# Reading substitutions in a minibinder for an electron transfer flavoprotein

Target, an electron transfer flavoprotein beta subunit from the TACK group, or possibly one domain of it: MKFVVLTKAAVPLSTAIKIDPRTGTLVREGVPLSTNQWDRDAVEFALKLRDKYGGEVIAISMAPPSGIPALESLIGMGVDKAILATDRVFAGADTWATSYVLAETIKKYVPDYTLILAGEETIDSTTAHVGAQVASHLNIPYVYYVYDAEIAGNKVRVRRFLEDEGVDEFYEMELPALISVAKGTQMPREVSLLRKLNARSNIIQATNKELGLDVECVGLKGSPTFVAAQTGATFPPRKKKIFQGEPREAVKMLVEELKKEGLL

Starting binder, 75 residues: SEDKYASLSPEERSDLYEFGEYHTNALVSPQFLAMPNEVKKEALRLYKEQAAAIQREFPGFPFNEEDVDEYIASL

The site on the target includes a helical patch around Gln37, Trp38 and Arg40, a loop running through Gly184 and Met187 to Ser192, and a helix bearing Leu193, Leu194, Lys196 and Leu197. The binder meets it mainly with helices 2 and 5.

All structures and binding outcomes here are computational estimates, and none has been measured. Each mutant carries one binder substitution and is compared with the baseline, the best design up to that point.

## 1. p.Phe61Tyr

For binding, do we keep or toss p.Phe61Tyr?

Prediction: Either; binding is essentially unaffected. Binder position 61 lies in a loop and has no steady target contact with either ring, so the added hydroxyl probably lacks a partner there. The baseline stays.

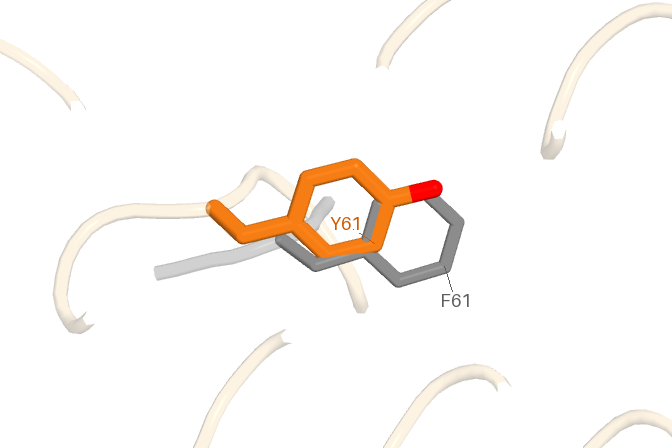
p.Phe61Tyr, with the old side chain gray and the new one orange; target residues, blue in these close-ups, are too distant to appear here. Only one of the repeated predictions is pictured each time, with dashes for its possible hydrogen bonds; only those that persist from model to model count as bonds in the text.

## 2. p.Met35Gly

Does p.Met35Gly make a better binder, a worse one or an equivalent one?

Prediction: Equivalent. Neither methionine nor glycine at this binder loop position holds a steady contact with the target, which may be why the whole side chain is dispensable. The baseline is unchanged.

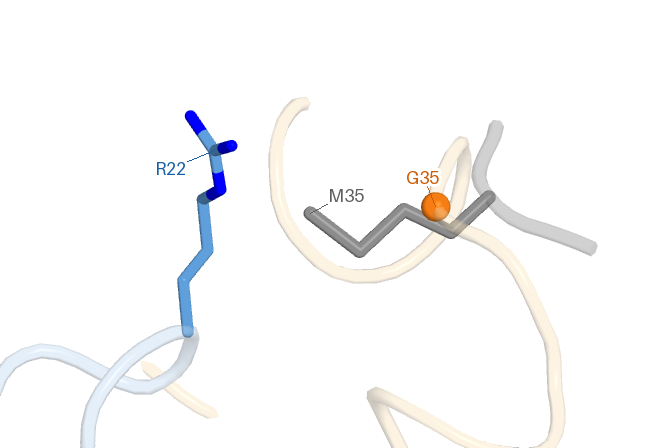
p.Met35Gly, with target Arg22.

## 3. p.Ser14Ala

In what direction, if any, does p.Ser14Ala move binding?

Prediction: It stays about level. Ser14, on binder helix 2, hydrogen-bonds to target Gln37 and Arg40. Alanine lacks the hydroxyl and only rests against Gln37, suggesting that these bonds contribute little overall. Serine stays.

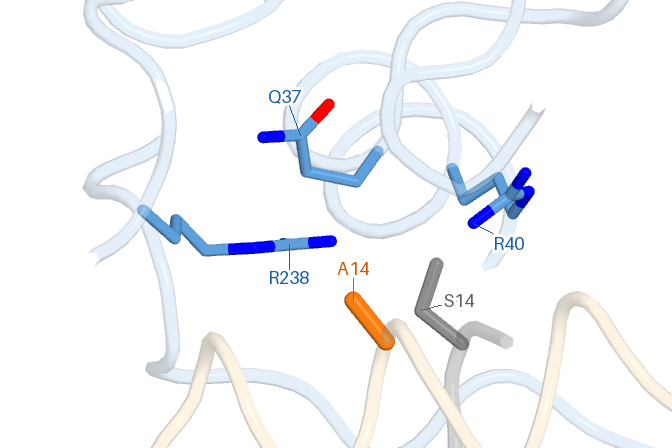
p.Ser14Ala, with target Gln37, Arg40 and Arg238.

## 4. p.Phe58Tyr

If we introduce p.Phe58Tyr, does binding go down?

Prediction: No, it holds steady. This binder loop position makes no lasting target contact before or after. The binder shifts, bringing its Glu11 against target Arg238 and its Leu16 against target Phe243, while its Tyr22 leaves target Pro32. The exchange brings no clear benefit and is not adopted.

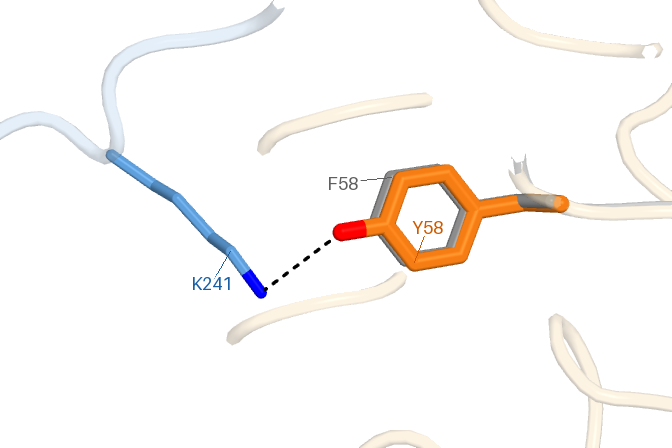
p.Phe58Tyr near target Lys241, with the old binder laid onto the new pose.

## 5. p.Val28Thr

Suppose we introduce p.Val28Thr. What happens to binding?

Prediction: Binding increases. On binder helix 2, valine and threonine both sit against target Lys196 and Leu197. Threonine keeps the branched shape but adds a hydroxyl, which may suit a spot between a charged residue and a nonpolar one.

The contacts do not establish a cause: binder Glu18 actually loses its salt bridge to target Arg40, and binder Glu21 its hydrogen bond to target Ser73. This mutant becomes the baseline.

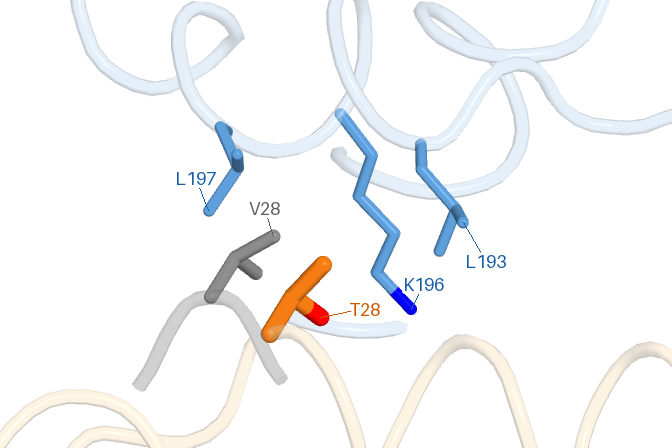
p.Val28Thr, with target Leu193, Lys196 and Leu197.

## 6. p.Tyr71Lys

Judged on binding, is p.Tyr71Lys one to keep or toss?

Prediction: Toss; binding worsens. Tyr71, on binder helix 5, lies across target Leu193, Leu194 and Leu197. Lysine still reaches Leu193 and Leu197 but misses Leu194, and the pose shifts. A slender, charged chain probably covers this hydrophobic patch less well than a broad ring. Tyrosine remains.

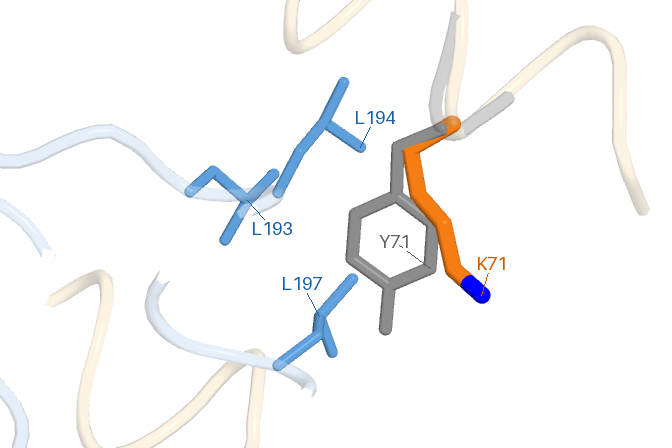
p.Tyr71Lys against target Leu193, Leu194 and Leu197, with the old binder laid onto the new pose.

## 7. p.Leu33Glu

Evaluate p.Leu33Glu: better, worse or equivalent?

Prediction: A worse binder. Leu33, on binder helix 3, nestles against target Leu197, whereas glutamate only grazes it. The likely cost is trading a leucine-to-leucine contact for a carboxylate that prefers water. The baseline keeps leucine.

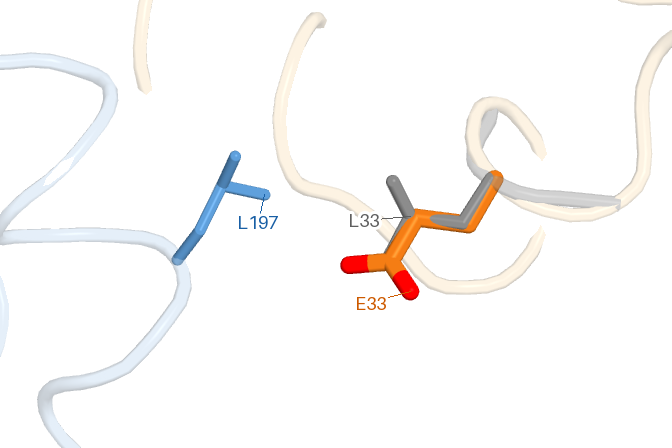
p.Leu33Glu beside target Leu197, with the old binder laid onto the new pose.

## 8. p.Ala6Asp

Which way, if at all, does p.Ala6Asp move binding?

Prediction: Sharply downward. Alanine and aspartate on binder helix 1 both merely brush target Met187, so the direct contacts explain little. The pose changes, however: binder Pro10 leaves target Gly184, and binder Tyr17 loses its hold on target Pro188 and Arg189. Aspartate may disturb helix 1 or sit poorly beside methionine. Alanine stays.

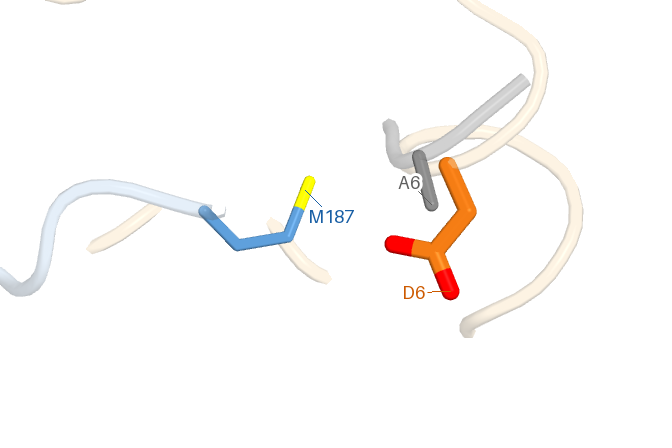
p.Ala6Asp beside target Met187, with the old binder laid onto the new pose.

## 9. p.Arg13Glu

Does binding drop with p.Arg13Glu?

Prediction: Yes, steeply. Arg13, on binder helix 2, hydrogen-bonds to the backbone of target Gly184 and lies along target Met187. Glutamate is shorter and cannot donate that bond; it only skims target Gln37. The binder moves, and its Pro10 and Ser14 lose contacts too, suggesting that arginine anchors this end of the helix. The baseline stands.

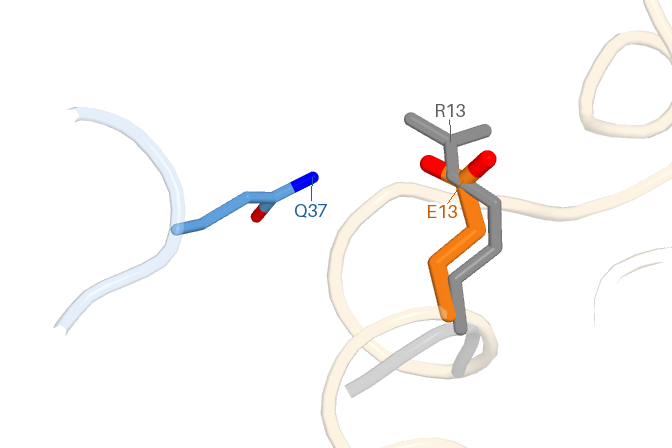
p.Arg13Glu near target Gln37, with the old binder laid onto the new pose.

## 10. p.Glu18Asp

What happens to binding once p.Glu18Asp is introduced?

Prediction: Binding stays put. In the baseline, Glu18 on binder helix 2 makes only glancing contact with target Leu13, Ser14 and Arg40. The shorter aspartate forms a salt bridge with Arg40, but binder Ser14 loses its hydrogen bond to that same arginine. The changes may offset each other, and glutamate is retained.

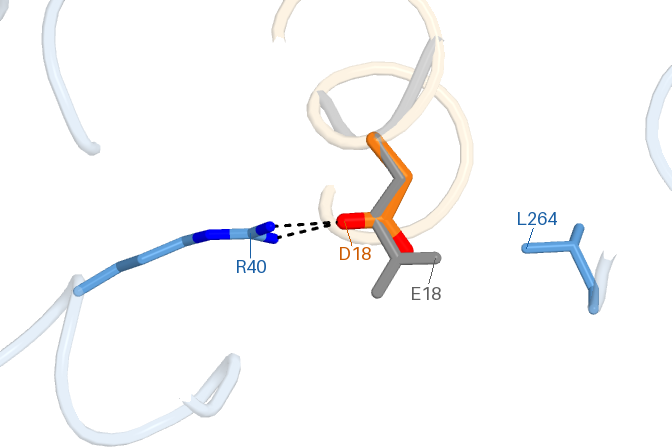
p.Glu18Asp, with target Arg40 and Leu264 and the old binder laid onto the new pose.

## 11. p.Tyr17His

Keep or toss p.Tyr17His, as far as binding goes?

Prediction: Toss; binding weakens. Tyr17, on binder helix 2, presses against target Arg40 and Pro188 and hydrogen-bonds to the backbone of target Arg189. In a shifted pose, histidine preserves the Pro188 contact and the backbone bond but exchanges Arg40 for target Met77. The smaller, more polar ring probably fills this space less well. Tyrosine stays.

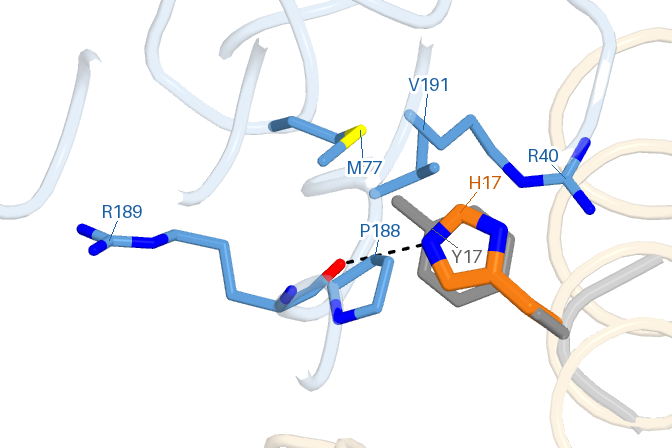
p.Tyr17His among target Arg40, Met77, Pro188, Arg189 and Val191, with the old binder laid onto the new pose.

## 12. p.Glu11Asp

Is the p.Glu11Asp mutant a better, worse or equivalent binder?

Prediction: Equivalent. Glu11, on binder helix 2, scarcely reaches target Trp38. Aspartate gains a hydrogen bond to target Gln37 and a salt bridge with target Arg238. Such pairings may do little more than replace interactions with water. The baseline does not change.

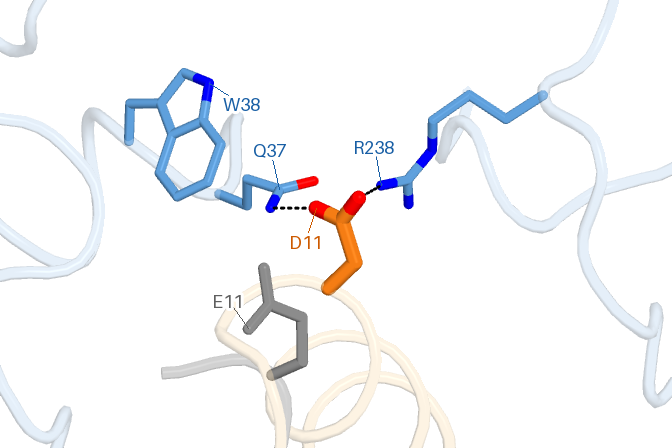
p.Glu11Asp, with target Gln37, Trp38 and Arg238.

## 13. p.Glu70Phe

In what direction, if any, does p.Glu70Phe push binding?

Prediction: Far downward. On binder helix 5, both glutamate and phenylalanine contact target Leu194. An aromatic ring might seem a natural partner for leucine, but the pose shifts, separating binder Leu33 from target Leu197 and binder Pro62 from target Arg189. Binder Asp67 also stops packing against target Leu193. The bulky ring may unseat its neighbors. Glutamate remains.

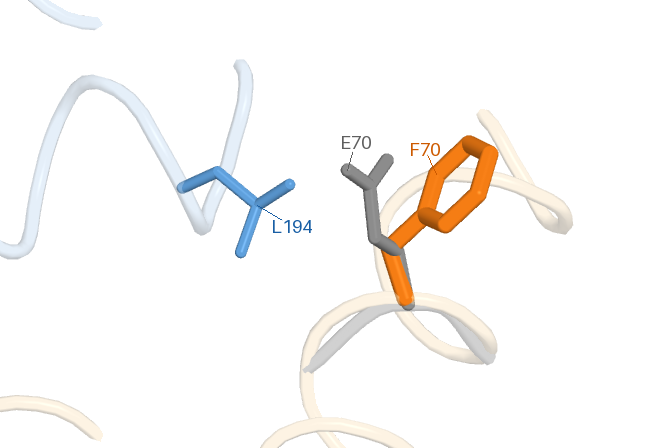
p.Glu70Phe against target Leu194, with the old binder laid onto the new pose.

## 14. p.Glu11Met

If we make p.Glu11Met, does binding fall?

Prediction: No, it holds about level. Where glutamate on binder helix 2 just grazes target Trp38, methionine settles against both Trp38 and target Leu13. Nonpolar contact helps no more than aspartate's polar contacts do, so this position appears permissive. The baseline stays.

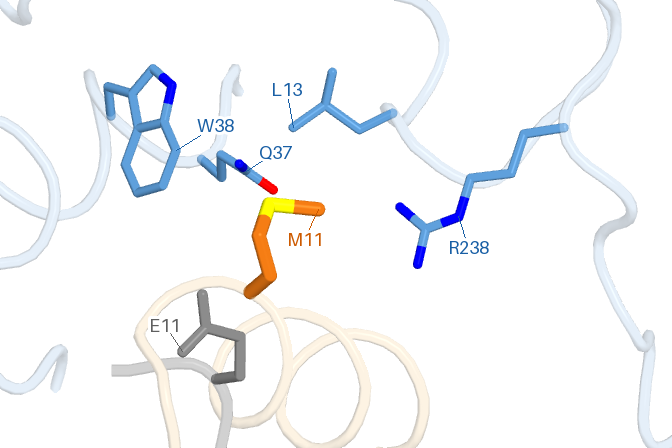
p.Glu11Met, with target Leu13, Gln37, Trp38 and Arg238.

## 15. p.Ser14Gln

Say we introduce p.Ser14Gln. How does binding respond?

Prediction: It is about the same. Glutamine on binder helix 2 keeps serine's hydrogen bond to target Arg40, touches target Gln37 without bonding to it, and reaches target Leu13. The binder shifts, and its Pro10 leaves target Gly184. Together with the alanine mutant, this suggests latitude in size and polarity here. Serine is retained.

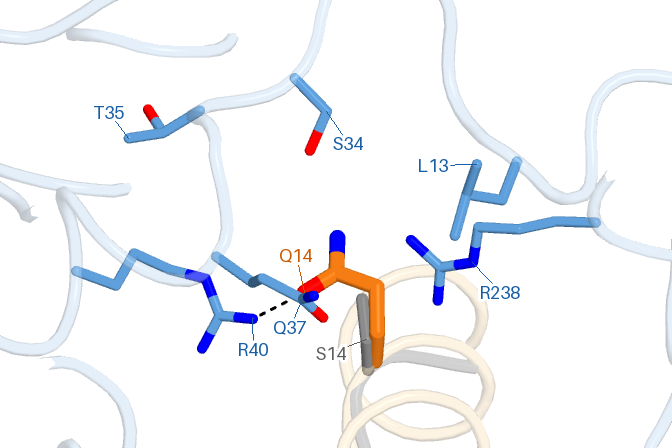
p.Ser14Gln among target Leu13, Ser34, Thr35, Gln37, Arg40 and Arg238, with the old binder laid onto the new pose.

## 16. p.Arg13Gln

On binding grounds, do we keep or toss p.Arg13Gln?

Prediction: Toss; binding declines. Glutamine on binder helix 2 loses arginine's bond to the target Gly184 backbone and, as the pose shifts, only brushes target Gln37 and Met187. The penalty is smaller than with glutamate, which suggests that losing arginine's reach and positive charge is costly and that a negative charge adds to the cost. Arginine stays.

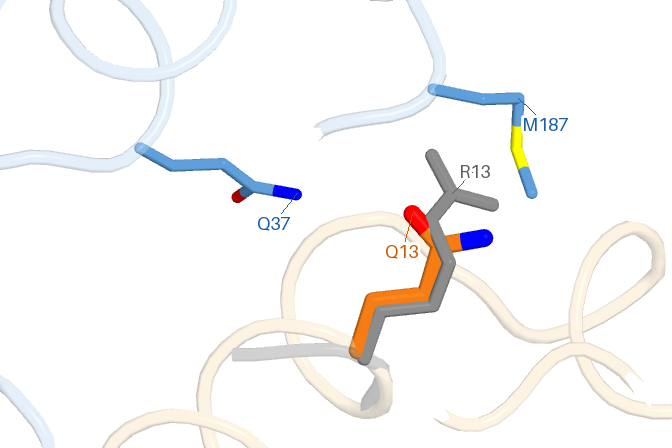
p.Arg13Gln near target Gln37 and Met187, with the old binder laid onto the new pose.

## 17. p.Asp67Asn

Evaluate p.Asp67Asn: is the binder better, worse or equivalent?

Prediction: Better. Asp67, on binder helix 5, hydrogen-bonds to target Ser192 and the backbone of target Leu193. Asparagine still touches both and keeps the Leu193 bond, while trading the Ser192 bond for bonds to target Glu190 and the backbone of target Val191.

The amide can donate as well as accept hydrogen bonds, and it removes a negative charge near Glu190, which plausibly explains the gain. The pose also adjusts, bringing binder Gln50 against target Leu258. This mutant becomes the baseline.

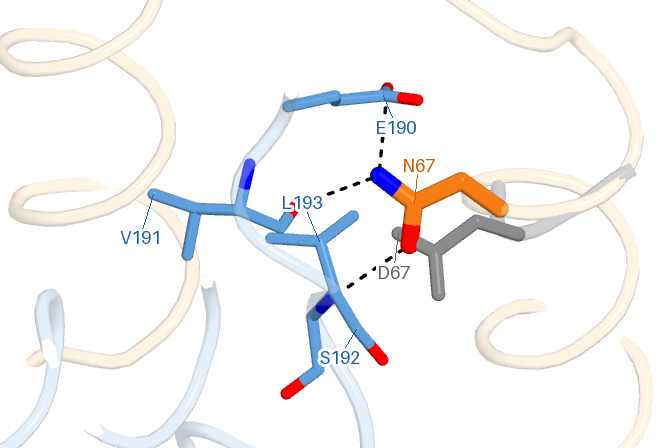
p.Asp67Asn along target Glu190, Val191, Ser192 and Leu193, with the old binder laid onto the new pose.

## 18. p.Tyr71Gly

Where, if anywhere, does p.Tyr71Gly take binding?

Prediction: A long way down. Tyrosine on binder helix 5 covers target Leu193, Leu194 and Leu197, but glycine hardly reaches even Leu194. The pose shifts, and binder Arg13 loses its bond to target Gly184. With lysine also falling short, broad hydrophobic coverage seems important here; glycine may loosen the helix as well. The baseline stands.

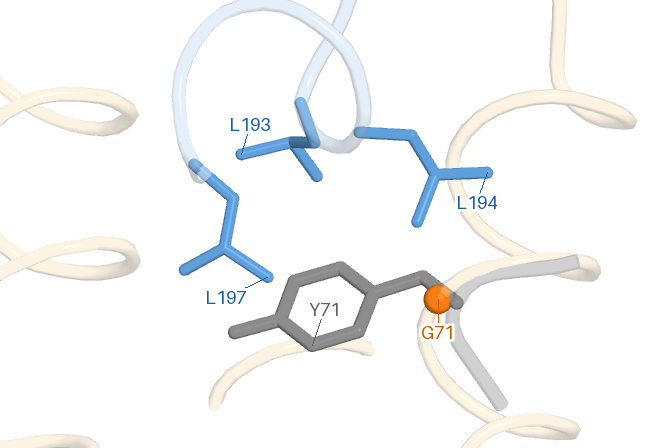
p.Tyr71Gly, with target Leu193, Leu194 and Leu197.

## What this target wants from a binder

The best design carries p.Val28Thr and p.Asp67Asn. It is predicted to bind far better than the starting design, with a confidently modelled interface.

Final binder: SEDKYASLSPEERSDLYEFGEYHTNALTSPQFLAMPNEVKKEALRLYKEQAAAIQREFPGFPFNEENVDEYIASL

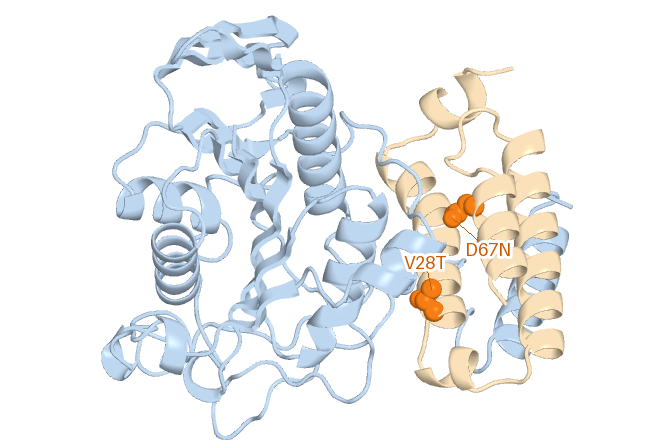
The final complex, with the target pale blue, the binder pale orange and the side chains that differ from the start as orange spheres.

At the target's leucine patch, the predictions favor a broad aromatic side chain at binder position 71 and a hydrophobic one at 33. At its edge, beside target Lys196, binder position 28 does better with threonine than valine.

Along the target's Gly184 to Leu193 stretch, they favor side chains that bond to the backbone: a long, positive arginine at binder position 13, tyrosine at 17, and a neutral amide rather than an acid at 67.

Binder positions 11 and 14 tolerate varied chemistry, and position 18 accepts either acid. New salt bridges at 11 and 18 bring no predicted gain, nor do the substitutions tried at binder loop positions 35, 58 and 61.

The predictions argue against the acids tried at binder positions 6, 13 and 33, shorter side chains at 13 and 17, lysine or glycine at 71, and phenylalanine at 70, even though a target leucine lies next to it.